# Mutating a nanobody against a Streptomyces PRC-barrel protein

The target is a PRC-barrel domain containing protein from Streptomyces.

Target sequence: MTYRAGVWVFDRASGRVGKVLRDGEGPDRVLIMSASGIAWQAEAVGLRLATPAERASADDGRVEG

Starting nanobody sequence: QVQLQESGGGLVQAGGSLRLSCAASGRTSSIYNMGWFRQAPGKEREFVATVLLSDGLTVYADFVKGRFTLSRDNAKNMVYLQMNSLKPEDTAVYYCGASKGKDIVTRERYYDYWGQGTQVTVSS

In silico complex, binder last:
């Protein structure tokens, strides 16, 4: 359930994709930063590895919905 | 409306240290991020460090590599950037910025308020 810095994850709680920066504040928290430069904390239990497609879309910026 | 005032810039030898300060005044309860950007001549303003004022969570640019430490004093509406092991490539105007956004933000476009900048010059 621990994610290393630099790994791309999907945060189920927020529906956002980002790269792990480091452990967050408090137990089982992770600090994540999106390709657009927004960072947030998430609970590790709610994360999964981003798929290659999700990572590629995040690296190209936001897709207009 | 929020006003930001930087101080602490100057000339220093490579390997030296400086401490930058940024004081916020006005509607300071409306801001959630305070941070530092820098701009060298001919370059775009680049992110250095930011702190979320609610809990002190801090993010640094990769080039910092532990050399700079951002801290805050919420009672005084101040943030401080302690800059150690300075290199000539750190020479730039350093700008304090503040954002109304509740997430941590690392890009210039997310910052709503800016100070006038303070010059840091690192001689070799």

All structures and effects on binding here are computed predictions, plausible but not measured.

## Variant 1: V59Q and D103I

With V59Q and D103I in place, the binder is predicted to hold the target far more loosely. In the starting design, binder Val59 in CDR2 rests against target Leu21, while binder Asp103 in CDR3 forms a salt bridge with target Arg16 and touches Ile38. The variant has no reliable pose. Making a hydrophobic contact polar and removing a charge partner could each be costly, and the starting design stays.

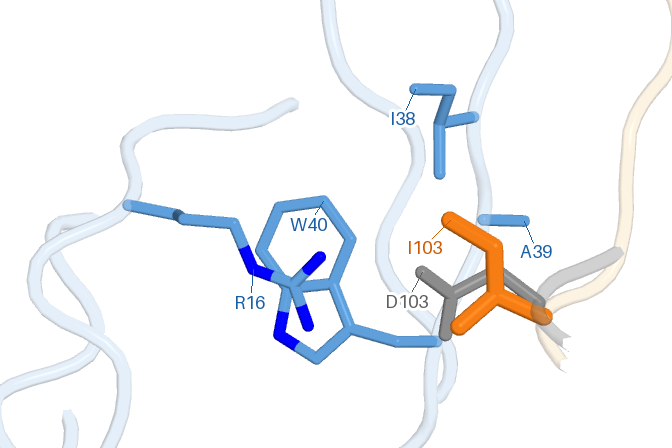
D103I overlaid on the earlier pose, with the old side chain in gray, the new one in orange, and target Arg16, Ile38, Ala39 and Trp40 in blue. Throughout, dashed lines are the polar contacts of just the one model drawn; only those that persist from model to model count as bonds in the text.

## Variant 2: D103L and R107P

The predicted interface with D103L and R107P is worse than that of the starting design. Leucine cannot keep the salt bridge to target Arg16. Binder Arg107 originally hydrogen-bonds to the backbone of target Ala35 and lies against Ser36 and Gly37, whereas proline donates no hydrogen bond and constrains the loop. These explanations are inferences, since the variant cannot be placed with confidence.

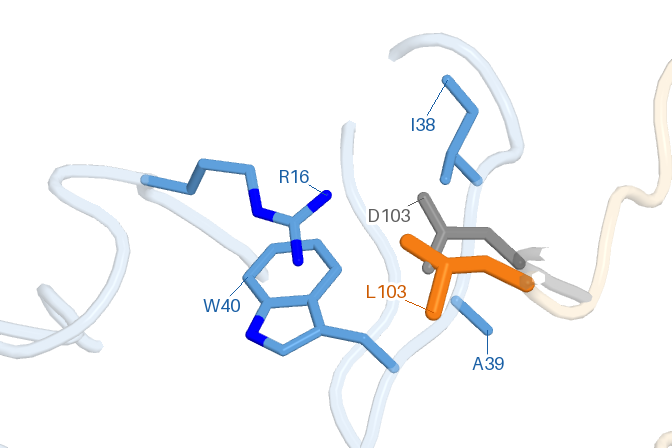
D103L overlaid on the earlier pose, near target Arg16 and Ile38.

## Variant 3: V59W and Y110L

Modelling V59W and Y110L suggests much poorer binding. In the starting design, binder Tyr110 hydrogen-bonds to the backbone of target Ser36 and packs against Ser36 and Ile38. Leucine lacks both its ring and its hydroxyl, and tryptophan may be too bulky for valine's place beside target Leu21. No dependable pose emerges, and either mutation could be responsible.

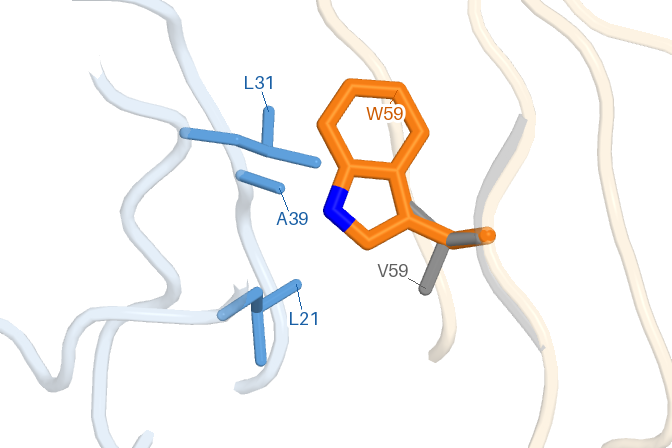
V59W overlaid on the earlier pose, with target Leu21, Leu31 and Ala39.

## Variant 4: D103E and T106V

There is reason to expect that D103E and T106V make binding stronger. Binder Glu103 keeps the salt bridge to target Arg16 and the contact with Ile38, using a longer side chain. Binder Val106 gives up threonine's side-chain hydrogen bond to target Gly37, but keeps the backbone-to-backbone bond and now packs against Gly37 as well as Met33. Binder Tyr110 also gains contact with target Gly37.

Better reach or closer nonpolar packing could explain the gain. Both mutations are carried forward.

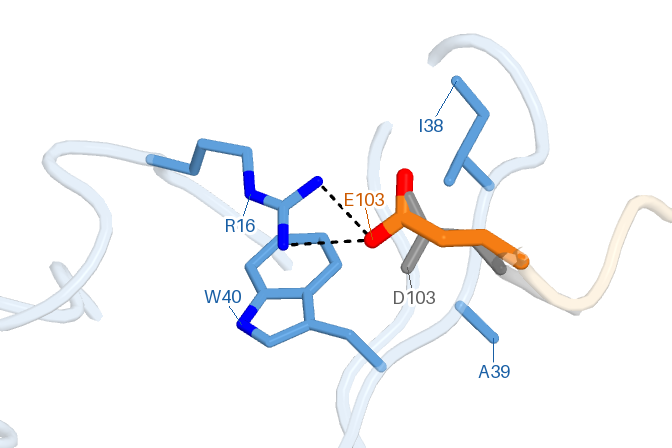
D103E beside target Arg16, Ile38, Ala39 and Trp40.

## Variant 5: V59L, I104S and V106Y

V59L, I104S and V106Y leave the nanobody a far weaker predicted binder than the best design so far. In that design, binder Ile104 pairs its backbone with target Ala39 and packs against it. Serine could keep the bond but offers little nonpolar surface, while tyrosine may crowd target Met33 and Gly37, and leucine changes the shape facing Leu21. The pose is too uncertain to test these ideas.

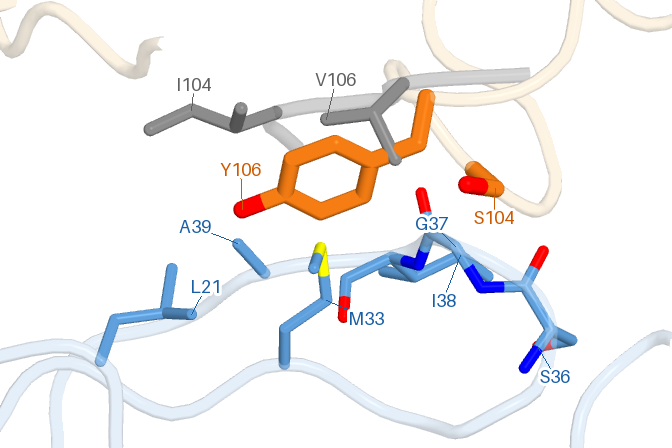
V106Y and I104S overlaid on the earlier pose, near target Met33, Gly37 and Ala39.

## Variant 6: L57R and Y110R

The expected consequence of L57R and Y110R is greatly weakened binding. Before mutation, binder Leu57 sits against target Glu25, Leu31 and Gln41, and binder Tyr110 covers target Ser36 through Ile38. An arginine near Glu25 might look attractive, but the variant finds no trustworthy pose. Flexible, charged side chains may substitute poorly for the packing at either site.

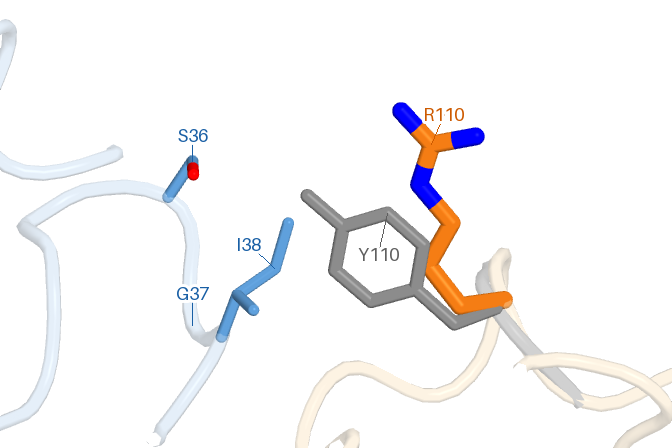
Y110R overlaid on the earlier pose, with target Ser36, Gly37 and Ile38.

## Variant 7: R107L and R109Q

Once R107L and R109Q are introduced, the binder is predicted to bind more loosely. Binder Leu107 still touches target Gly37, but loses arginine's hydrogen bond to the Ala35 backbone and its contact with Ser36. Binder Arg109 hydrogen-bonds to the backbone of target Ser36 in the best design so far, whereas Gln109 makes no lasting contact. Exposed backbone carbonyls suit hydrogen-bond donors such as arginine, so these losses plausibly explain the decline.

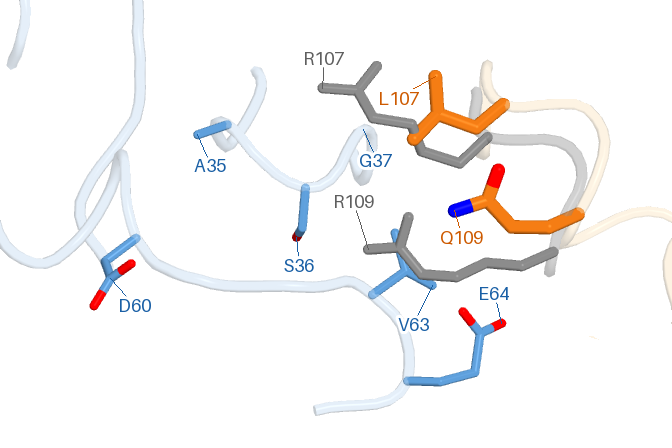
R107L and R109Q near target Ala35, Ser36 and Gly37.

## Variant 8: L57I, G101R and R109H

The computed interface with L57I, G101R and R109H is better than that of the best design so far. Binder Ile57 meets target Glu25, Leu31 and Gln41, just as leucine does. Binder Arg101 grazes target Ile38, where glycine has no steady contact, and binder His109 loses the bond to target Ser36.

These contacts do not explain the gain, though they suggest that the Arg109 bond is dispensable in this setting. All three mutations are carried forward.

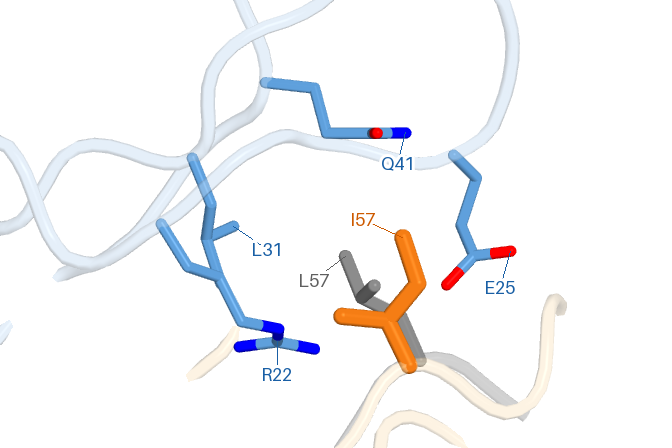
L57I among target Arg22, Glu25, Leu31 and Gln41.

## Variant 9: T58E and R101E

Modelling T58E and R101E points to better binding. Binder Glu58 keeps the backbone hydrogen bond that threonine makes to target Arg22, while binder Glu101 loses the faint contact with target Ile38. No new salt bridge appears. Added negative charge may suit a surface bearing Arg16 and Arg22, but the contacts alone do not account for the result. Both mutations join the best design so far.

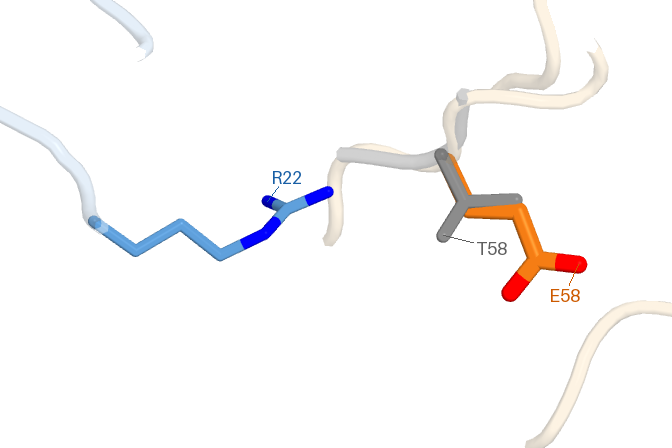
T58E beside target Arg22.

## Variant 10: V106H and R107N

V106H and R107N can be expected to make binding much weaker. Histidine puts a larger, polar ring where binder Val106 fits against target Met33 and Gly37. Asparagine may be too short to reach the backbone of target Ala35 as binder Arg107 does. The predicted placement is unreliable, so the new contacts are unknown.

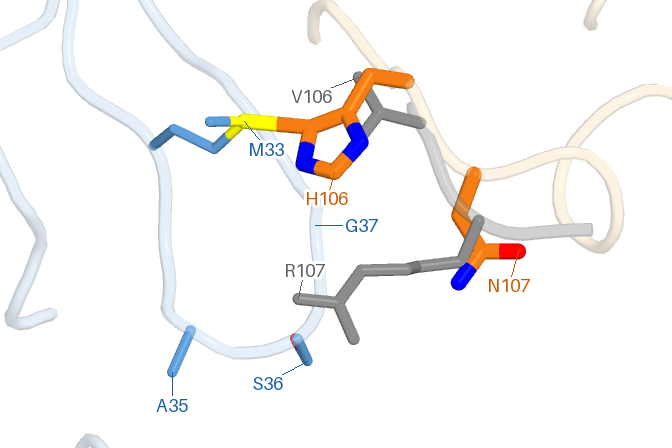
V106H and R107N with target Met33, Ala35, Ser36 and Gly37.

## Variant 11: I57M and V106A

I57M and V106A leave the nanobody a weaker binder in the prediction. Binder Met57 retains isoleucine's contacts with target Glu25, Leu31 and Gln41. Binder Ala106 keeps the backbone bond to target Gly37 and the contact with Met33, but no longer packs against Gly37. Alanine may underfill this site, although methionine's flexibility could also carry a cost.

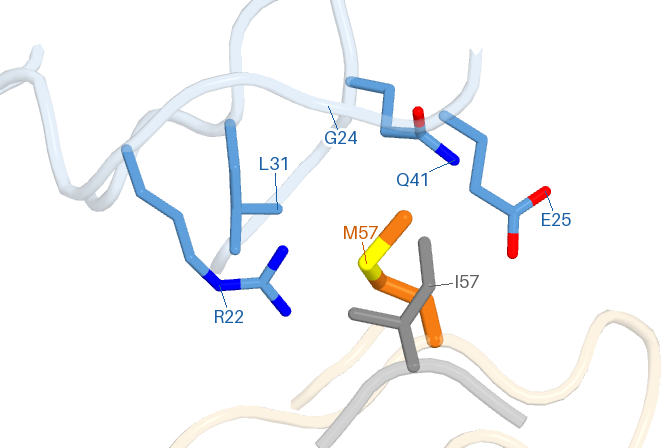
I57M near target Glu25, Leu31 and Gln41.

## Variant 12: E103D and V105T

The predicted consequence of E103D and V105T is sharply weakened binding. Binder Asp103 still pairs with target Arg16 and touches Ile38. Binder Val105 only brushes target Gly37 and Ile38, whereas Thr105 packs against Ile38, and binder Tyr110 gains a hydrogen bond to target Ser36.

The contacts do not explain so large a loss. A preference for glutamate at binder position 103 would agree with variant 4, but neither comparison isolates it.

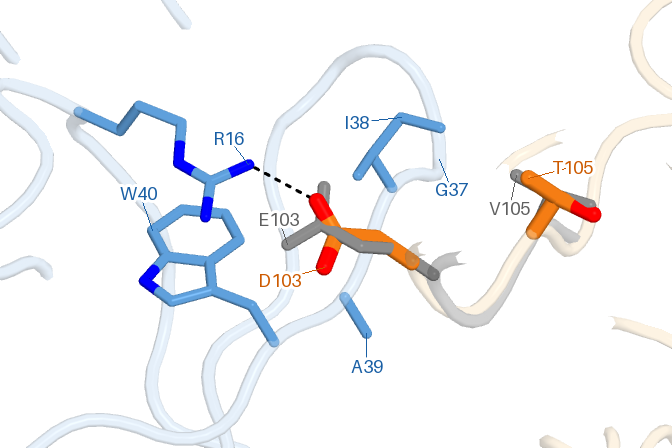
E103D and V105T near target Arg16, Gly37 and Ile38.

## Variant 13: E103I and I104N

With E103I and I104N, the binder is expected to grip the target far more loosely. Isoleucine removes the charge that pairs with target Arg16, and asparagine makes the side chain against target Ala39 polar. As in variants 1 and 2, a nonpolar residue at binder position 103 comes with an uncertain pose. This suggests that the acid matters, although a second mutation is present each time.

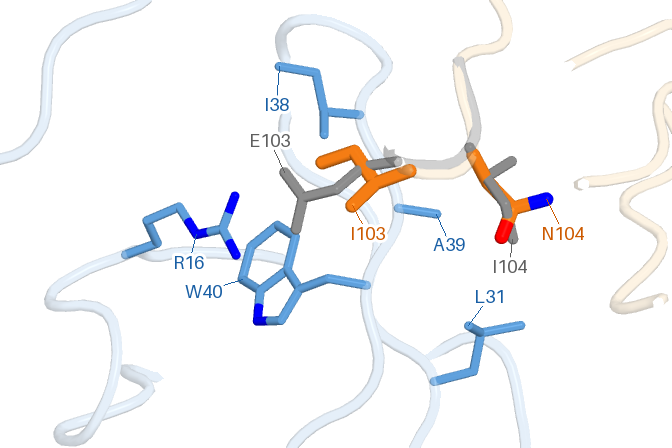
E103I and I104N overlaid on the earlier pose, near target Arg16, Ile38 and Ala39.

## Variant 14: D55Q and Y110L

The modelled interface with D55Q and Y110L is far worse than that of the best design so far. Binder residue 55 only skims target Gln41, whether aspartate or glutamine. Binder Leu110 loses tyrosine's hydrogen bond to the backbone of target Ser36 and makes only glancing contact with Ser36, Gly37 and Ile38. The lost tyrosine is the likelier cause, though D55Q may contribute.

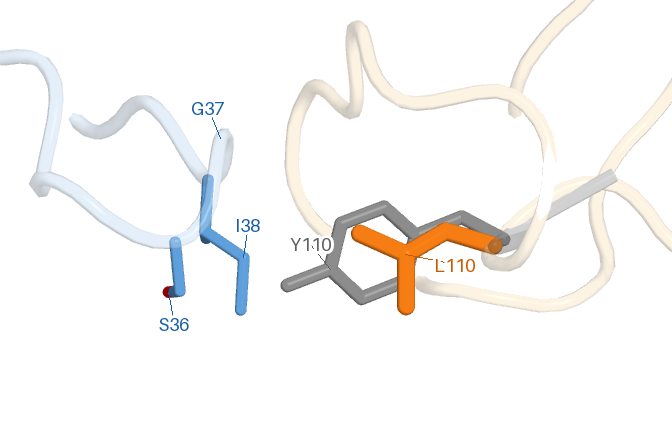
Y110L beside target Ser36, Gly37 and Ile38.

## Variant 15: I57F and R107P

The calculation for I57F and R107P suggests much poorer binding. Phenylalanine may not fit where binder Ile57 meets target Glu25, Leu31 and Gln41. Proline again removes the donor to the backbone of target Ala35 and may distort CDR3. Without a credible pose, both explanations remain tentative.

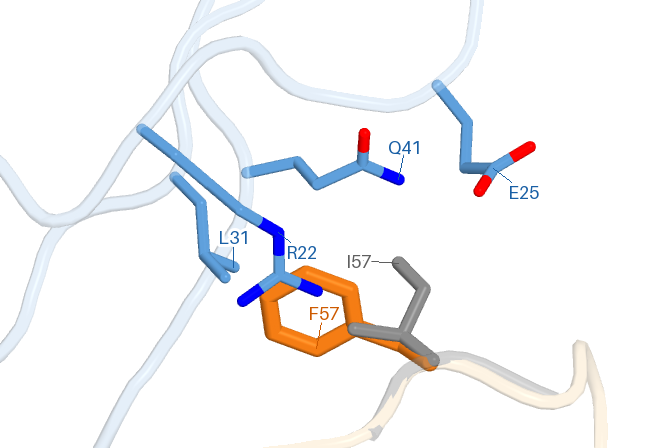
I57F overlaid on the earlier pose, with target Arg22, Glu25, Leu31 and Gln41.

## Variant 16: I57L and Y110L

There is reason to expect that I57L and Y110L make binding far weaker. Binder Leu57, the starting residue, keeps the contacts with target Glu25, Leu31 and Gln41. Binder Leu110 loses the hydrogen bond to target Ser36 and the contact with Ile38, and scarcely reaches Ser36 and Gly37. Y110L accompanies a large predicted loss here and in variants 3 and 14, each with a different partner mutation, which suggests that the tyrosine is important.

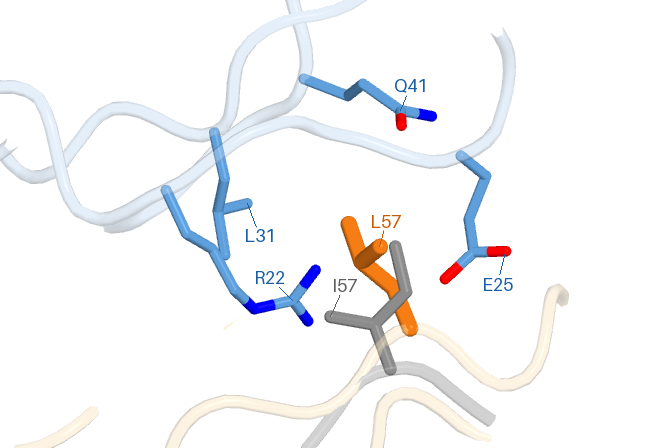
I57L among target Arg22, Glu25, Leu31 and Gln41.

## The final design and what the target favors

The best design overall is variant 9, which is predicted to bind far better than the start and has a confidently modelled interface. Relative to the start, it carries L57I, T58E, G101E, D103E, T106V and R109H.

Final sequence: QVQLQESGGGLVQAGGSLRLSCAASGRTSSIYNMGWFRQAPGKEREFVATVLLSDGIEVYADFVKGRFTLSRDNAKNMVYLQMNSLKPEDTAVYYCGASKEKEIVVREHYYDYWGQGTQVTVSS

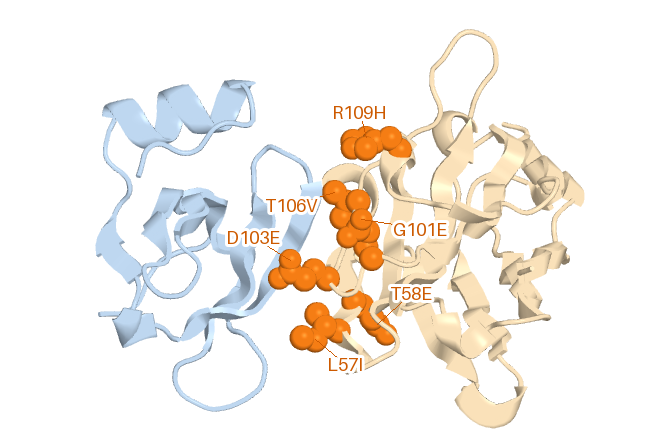
The final complex, with the target in pale blue, the binder in pale orange and the side chains that differ from the start as orange spheres.

The predictions favor a CDR3 that follows the target from Ala35 to Ala39, with binder Ile104 and Val106 pairing their backbones with target Ala39 and Gly37. Moderately sized, branched nonpolar side chains appear to suit both positions. Binder position 103 favors an acid, probably glutamate, opposite target Arg16. Binder Arg107 and Tyr110 supply long hydrogen-bond donors for the backbone of target Ala35 and Ser36, with the tyrosine also covering Gly37 and Ile38.

In CDR2, the favored binder has isoleucine at 57 against target Glu25, Leu31 and Gln41, glutamate at 58 with a backbone bond to target Arg22, and valine at 59 against target Leu21.

The predictions argue against removing the binder's acid at 103, making 104 polar, enlarging or shrinking Val106, replacing Arg107 or Tyr110, or placing large aromatics at 57 or 59. Because every variant combines mutations, each of these preferences is an inference from combined effects.